Designing an antibody Fv against a DUF3471 domain

The target was a DUF3471 domain-containing protein from the Terrabacteria group: MVRRPTNRLPEYVGNYKAHAGIGMTVEVEEGKLMLTMNKAKIPLRSVEEDGFALNVGGNENVLRFTRDSQGNLNRINLGGMMPLIKEIAV

The starting Fv, with heavy chain (HC) and light chain (LC) each numbered sequentially: VH: QVQLVQSGGEVKKPGASVKVSCKASGYTITKNALSWVRQAPGQGLEWMGWIIPRHGITNYEQKFQGRVTMTTDTSTGTAYMELRSLTSDDTAVYYCARIGNYEDDDDSGGVMDVWGQGTTVTVSS VL: DIQLTQSPDSLAVSLGERATINCKSSQSLYFSFLGINFLAWYQQKPGQPPKLLIYWASTRASGVPDRFSGSGSGTDFTLTISSLQAEDVAVYYCQQSLQDPDTFGGGTKVDIK

Modelled complex:
């Protein structure tokens, strides 16, 4: 499946939550994806299909989105942690 | 200079409501989340909830759900916290505080980096 | 909910001496993806709002004197004032921001002996 991350930023928008832990919100602001984590924003830089880099405290990490079998974007993978599941909009 | 300037102190009767304002200056209020924290006389700090002003999304501490409302007027750069059905247990200083982001020079990511001066609310029976 | 327990409740320290304040969390505050402990320290002087001192367990906020330092990881954290000054008389609070609800320690009052 071929993805076009720069012109498809709205696909990533949503609230993502772990079972008993950290929640994240993804939104588009001024043409960039913004991640809210612990109530604080950080810009996401596209580095691969469905993959975005972020820098906090001098450390660079990659946040990856994955899709279900129908191609719908439904989770964030943080590597080494349980994934965050996209919440259904009310 | 980034500042949060709160409305003046208030005296209320039990059963009334209070609405505290918090005006942001030196930054655009939609850039950061805000928390509200209160402190009863001689006591510690108690988190009440937060708001994301850009979207109006809130999360309230469970003990205040149903009687607190946090809002933002983005045209004036002002946040509001309304607490209803007041009792003497609600006598406290109420603070608004800005949540730092991860990308500014003084970025304190996820913590309350700028506080308002506080608003004293006294609920007298 | 994550509970924070500070110790001691109060301490008196001679000018120029070291003050040490502990904060213990009921759950780890370490977020491995970022390599960050979401633990902050605030100072509150009488009649003033709290002021941020330390965030991410050990990062000093801008304008905070070098005599303030934070250390620890996971569940056990320490604020150290290496050489107490008169202006450091205050109540100090730890706070976690890893998950809602944000919670504060009960505070530690620091006085001059």
């Amino acid at each position: 499946m071929v993805r076009r991350p720069t012109n498809r930023l709205p696909e990533y928008v949503g609230n993502y939550k772990a079972h008993a832990g950290i929640g994240m919100t993804v939104e588009v602001e001024e043409g960039k994806l913004m991640l809210t984590m612990n109530k604080a924003k950080i810009p996401l830089r596209s580095v691969e299909e469905d993959g975005f880099a972020l820098n906090v405290g001098g450390n660079e990490n990659v946040l990856r989105f994955t899709r279900d079998s129908q191609g719908n974007l439904n989770r964030i993978n943080l590597g080494g942690m349980m994934p965050l599941i996209k919440e259904i909009a009310v | 200079q980034v500042q949060l300037v709160q409305s003046g102190g208030e005296v209320k009767k039990p059963g009334a409501s209070v609405k505290v304002s918090c005006k942001a200056s030196g930054y655009t209020i939609t850039k950061n989340a805000l928390s509200w924290v209160r402190q009863a006389p001689g006591q510690g700090l108690e988190w009440m909830g937060w708001i994301i002003p850009r979207h109006g999304i809130t999360n309230y501490e469970q003990k205040f759900q149903g009687r607190v409302t946090m809002t933002t007027d983005t045209s004036t750069g002002t946040a509001y916290m309304e607490l209803r059905s007041l009792t003497s247990d609600d006598t406290a200083v109420y603070y608004c505080a800005r949540i730092g982001n991860y990308e500014d020079d003084d970025d304190s990511g996820g913590v309350m980096d700028v506080w308002g001066q506080g608003t004293t609310v006294t609920v007298s029976s | 909910d994550i509970q924070l327990t500070q110790s001691p409740d109060s301490l008196a320290v001679s000018l120029g001496e070291r003050a040490t304040i502990n904060c213990k969390s009921s759950q780890s505050l370490y977020f491995s993806f970022l390599g960050i402990n979401f633990l902050a320290w605030y100072q509150q002087k009488p009649g003033q709002p709290p002021k941020l001192l330390i965030y991410w367990a050990s990062t000093r906020a801008s304008g905070v004197p070098d005599r303030f330092s934070g250390s620890g990881s996971g569940t056990d954290f320490t604020l150290t004032i290496s050489s107490l000054q008169a202006e450091d008389v205050a109540v100090y609070y730890c706070q976690q921001s890893l998950q809602d609800p944000d919670t504060f320690g009960g505070g530690t009052k620091v006085d001059i002996k």

All structures and binding effects here are model predictions, and experiments might show something different.

We began with HC K31M in CDR-H1 and HC G109N in CDR-H3, where the original residues only grazed target Lys41 and Ala40, respectively. The pair was predicted to be neutral, so the starting design remained the reference, our running best. HC Met31 stayed marginal, HC Asn109 made no steady contact, and HC Tyr102 stopped packing against target Met37. Both mutated positions appeared peripheral.

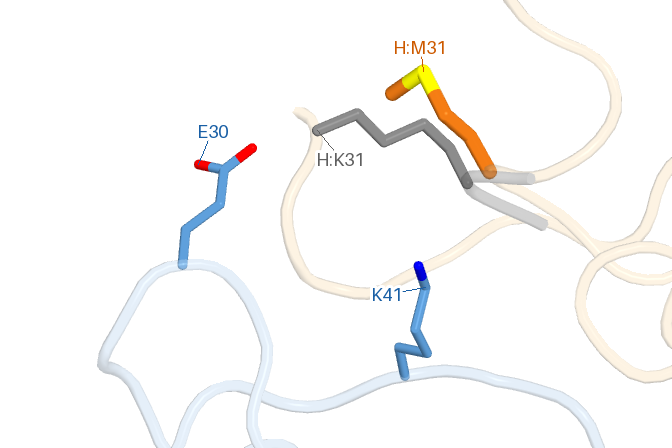
HC K31M near target Glu30 and Lys41, with the old side chain gray, the new one orange and target residues blue. Here and below, any dashes link polar atoms that lie close in one sampled model; a bond that most other predictions lack is treated as absent in the text.

Next came HC Y102D and LC L98W. In CDR-H3, Tyr102 lay against target Met37, Ala40, Lys41, Ile42 and Val56 and hydrogen-bonded to the target backbone, while CDR-L3 Leu98 bonded through its backbone to target Asn38. This variant ranked far lower. No reliable binding pose emerged. Putting a small, charged side chain in a largely hydrophobic site was plausibly costly, though the bulky tryptophan may have contributed.

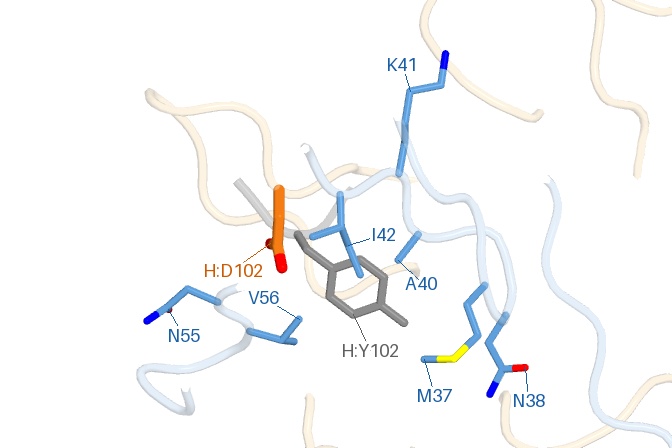
HC Y102D with target Met37, Asn38, Ala40, Lys41, Ile42 and Val56.

We then paired HC G110A with LC F38Y. CDR-H3 Gly110 brushed target Asn38 and Ala40, and CDR-L1 Phe38 rested against that same loop asparagine. The mutations were predicted to be beneficial, and both entered the reference. LC Tyr38 kept the packing and added a hydrogen bond to target Asn38, as its hydroxyl allows. HC Ala110 still made little contact but might have steadied its loop, so either could have helped.

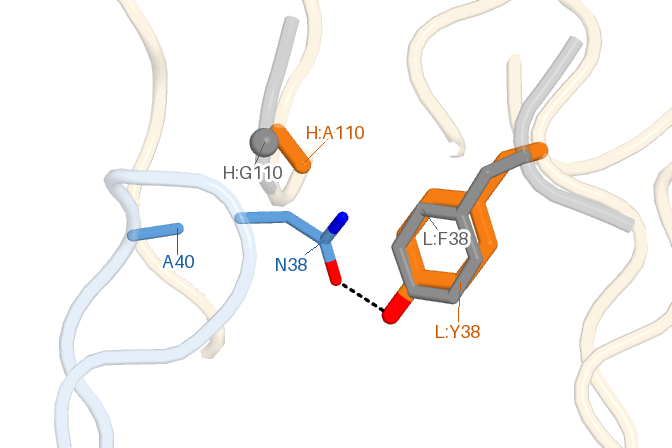
LC F38Y and HC G110A beside target Asn38 and Ala40.

HC E103Y replaced a CDR-H3 glutamate that touched target Pro43, and LC Q99L replaced a CDR-L3 glutamine with no steady contact. The variant ranked higher and became the reference. HC Tyr103 spread across target Met34, Lys41, Ile42 and Pro43, while LC Leu99 reached target Ile22. Both probably covered nonpolar strand surface better than the polar originals.

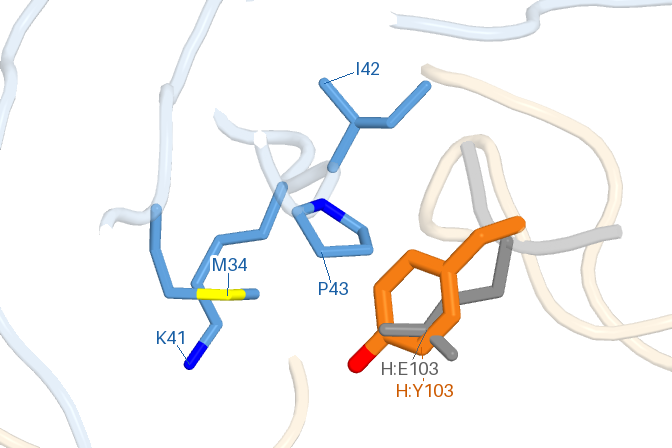
HC E103Y with target Met34, Lys41, Ile42 and Pro43.

HC W50Y and LC D102E both concerned Lys39 in a target loop, which packed against CDR-H2 Trp50 and formed a salt bridge with CDR-L3 Asp102. The predicted effect was neutral, and neither was kept. The tyrosine still packed on the lysine, and the glutamate preserved the salt bridge while adding some packing. An aromatic ring and a negative charge apparently served in either form.

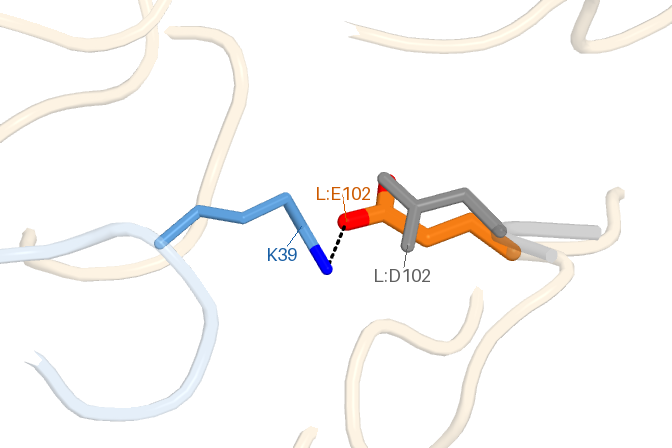
LC D102E beside target Lys39.

With HC R54H and LC I36G, we changed a CDR-H2 arginine that formed salt bridges with target Glu27 and Glu29, and a CDR-L1 isoleucine that skimmed target Val56. The pair was predicted to be strongly deleterious. The histidine scarcely reached the glutamates, the glycine had no steady contact, and hydrogen bonds to target Met37 and Asn38 disappeared despite some gains elsewhere. Histidine is shorter and mostly uncharged, so lost charge pairing was a likely cause, perhaps compounded by a looser CDR-L1.

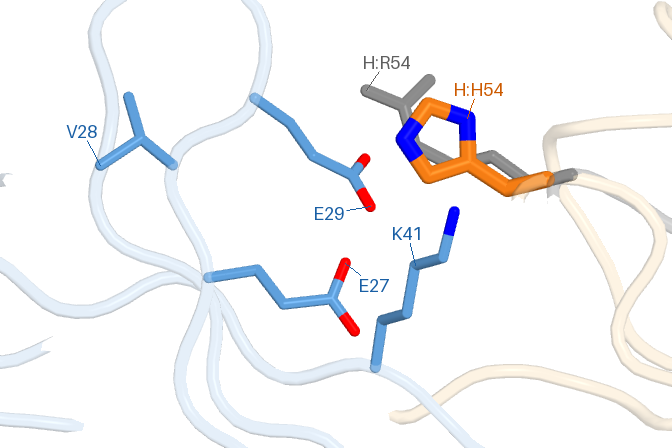
HC R54H with target Glu27, Val28, Glu29 and Lys41.

Another variant combined HC W50R with LC F33W. HC Trp50 lay against target Lys39, and CDR-L1 Phe33 against target Leu54, Asn61, Val62, Leu63 and Leu78. It ranked far below the reference. HC Arg50 put a positive charge beside the lysine, suggesting repulsion. LC Trp33 reached target Met24, Met37 and Met81, but its bulk may have shifted the fit, since CDR-L3 lost contacts with target Ile22 and Asn38.

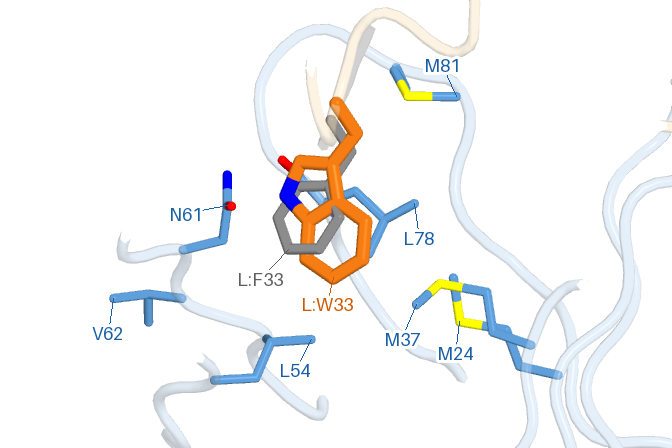
LC F33W with target Met24, Met37, Leu54, Asn61, Val62, Leu78 and Met81.

LC F33L and LC Y38F altered that same phenylalanine on its hydrophobic patch and the tyrosine bonded to target Asn38. A large drop in rank followed. LC Leu33 gained a backbone hydrogen bond to target Asn61 but packed only on target Leu78, and LC Phe38 lost the side-chain hydrogen bond. Thinner packing and the missing hydroxyl could both have mattered.

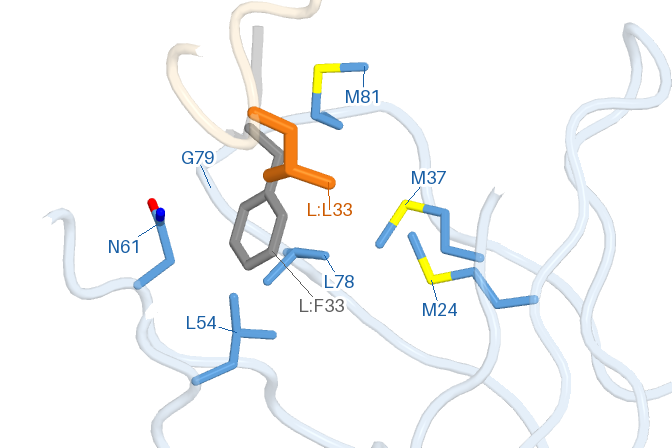
LC F33L with target Met24, Met37, Leu54, Asn61, Leu78 and Met81.

Back in CDR-H3, HC Y102T and HC Y103H replaced the adjacent tyrosines, which together covered target Met34, Met37, Val56 and the stretch from Ala40 to Pro43. The prediction was strongly deleterious. As with HC Y102D, the complex could not be modelled with confidence. That pattern suggested HC Tyr102 was an anchor, although it was never mutated alone.

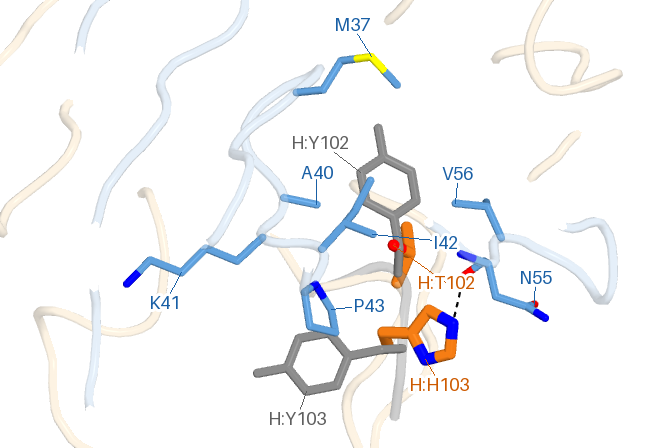
HC Y102T and HC Y103H with target Met37, Ala40, Lys41, Ile42, Pro43 and Val56.

LC F33T was tested by itself, replacing the ring that spanned target Leu54, Asn61, Val62, Leu63 and Leu78. It ranked lower. The threonine packed only against target Leu78 and Met81, and LC Phe31 lost target Ile22. New backbone hydrogen bonds from CDR-H1 to target Lys41 evidently did not compensate. A small polar side chain probably left too much of this patch uncovered.

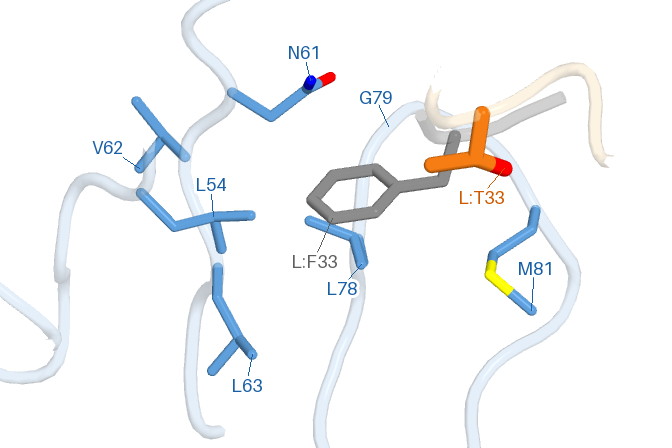
LC F33T with target Leu54, Asn61, Val62, Leu63, Leu78 and Met81.

We next tried HC A33P, at a CDR-H1 alanine touching target Lys39, with HC Y103N, at the tyrosine lying across target Met34 and Lys41 to Pro43. These mutations were predicted to be deleterious. The proline hardly met the lysine, the asparagine only grazed target Pro43, and LC Ser97 lost its hydrogen bond to target Asn38. The result fitted a preference for a broad ring at HC 103, though proline may also have distorted CDR-H1.

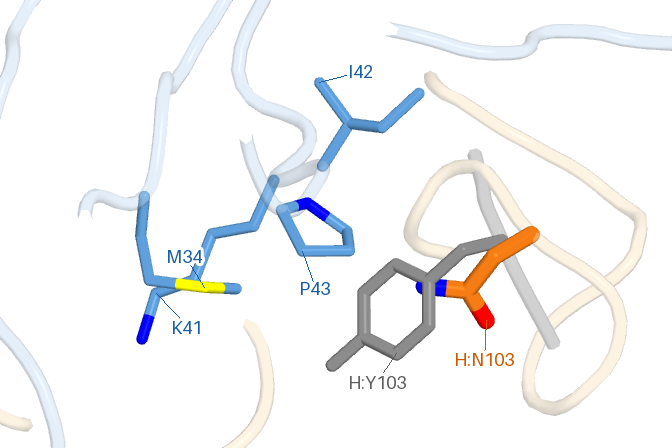
HC Y103N with target Met34, Lys41, Ile42 and Pro43.

The single mutation LC L34F changed a CDR-L1 leucine that sat against target Met37 and Val56. It was predicted to be beneficial and was carried into the reference. The phenylalanine kept both contacts and added target Leu54. Around it, LC Phe31 gained target Met37 and LC Ile36 settled on target Val56, while LC Phe33 gave up target Leu54 and Val62. The larger ring likely filled this hydrophobic site more completely.

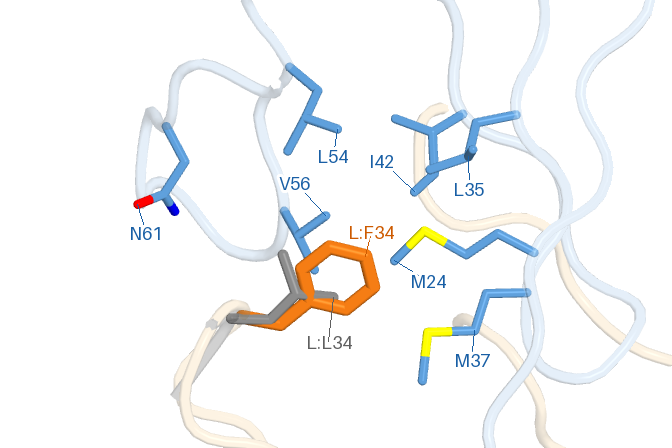
LC L34F with target Met24, Leu35, Met37, Ile42, Leu54 and Val56.

LC F34Y added a hydroxyl to that ring, which lay on target Met37, Leu54 and Val56, and LC S97N changed a CDR-L3 serine whose backbone bonded to target Asn38. The variant ranked much lower. Both new residues kept their predecessors' contacts, so the contacts did not explain the drop. A hydroxyl buried without a partner was one possibility, and crowding by the asparagine another.

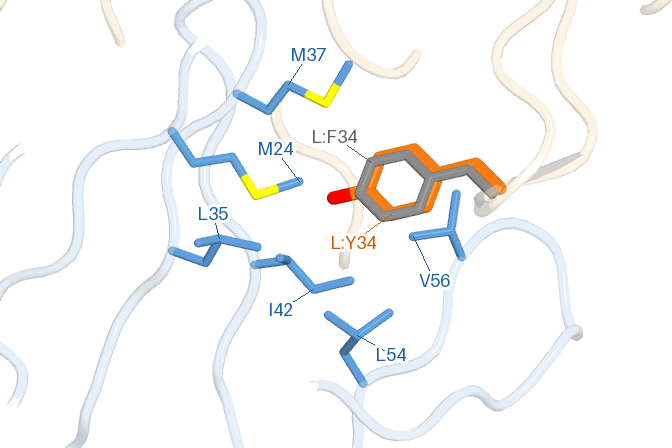
LC F34Y with target Met24, Leu35, Met37, Ile42, Leu54 and Val56.

HC I99L involved a CDR-H3 isoleucine against target Lys39, and its companion LC F31L a CDR-L1 phenylalanine against target Ile22, Met24, Met37 and Met81. Together they were predicted to be strongly deleterious. HC Leu99 still met the lysine, but LC Leu31 lost target Ile22 and Met24, and HC contacts with target Glu27, Met34 and Asn38 also went. Leucine may have been too small at LC 31, and altered branching at HC 99 could have shifted CDR-H3.

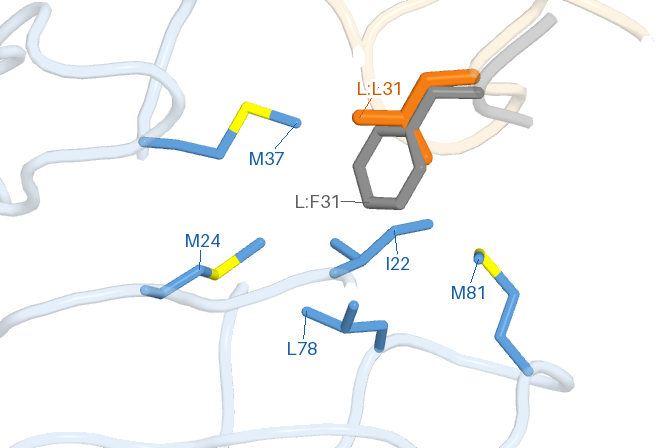
LC F31L with target Ile22, Met24, Met37, Leu78 and Met81.

HC G100A and LC F31M replaced a CDR-H3 glycine just brushing target Ala40 and the same phenylalanine on its methionine-rich patch. This variant ranked below the reference. HC Ala100 remained marginal, while LC Met31, like the leucine, held target Met37 and Met81 but missed Ile22 and Met24. Hydrophobicity alone seemed insufficient without the ring's breadth, although neither substitution at LC 31 was tested in isolation.

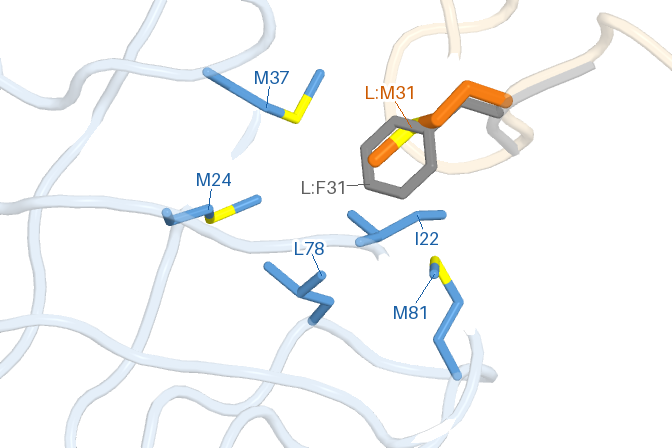
LC F31M with target Ile22, Met24, Met37, Leu78 and Met81.

The best design overall carried HC E103Y and G110A with LC L34F, F38Y and Q99L. It ranked far higher than the start, and its interface was predicted with moderate confidence.

Its sequences were: VH: QVQLVQSGGEVKKPGASVKVSCKASGYTITKNALSWVRQAPGQGLEWMGWIIPRHGITNYEQKFQGRVTMTTDTSTGTAYMELRSLTSDDTAVYYCARIGNYYDDDDSGAVMDVWGQGTTVTVSS VL: DIQLTQSPDSLAVSLGERATINCKSSQSLYFSFFGINYLAWYQQKPGQPPKLLIYWASTRASGVPDRFSGSGSGTDFTLTISSLQAEDVAVYYCQQSLLDPDTFGGGTKVDIK

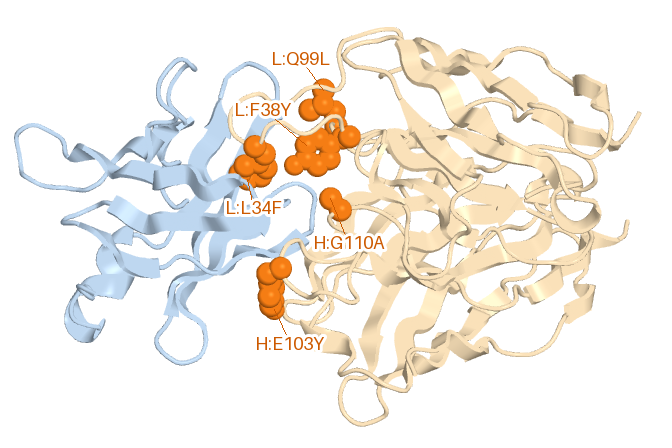
The whole final complex, with the target pale blue, the binder pale orange and the side chains that differ from the start as orange spheres.

Taken together, the predictions favored aromatic rings over the target's hydrophobic strands. HC Tyr102 combined packing around target Met37 and Ile42 with backbone hydrogen bonds, and HC Tyr103 extended the cover to target Met34 and Pro43. Phenylalanine was preferred at LC 31, 33 and 34, facing target Ile22, Met24, Met37, Leu54, Val56, Leu63, Leu78 and Met81. Among the retained mutations, only LC L34F showed its predicted benefit alone.

The target's polar residues favored matched partners. Target Asn38 took hydrogen bonds from LC Tyr38 and the CDR-L3 backbone. Target Lys39 suited an aromatic at HC 50 and acidic residues at LC 100 and 102, while target Glu27 and Glu29 suited an arginine at HC 54.

With the caution that most mutations came in pairs, the predictions argued against shrinking these aromatics, placing a positive charge beside target Lys39, or removing HC Arg54. They also gave no support to simply enlarging the rings, since variants with tryptophan at LC 33 or tyrosine at LC 34 ranked far lower.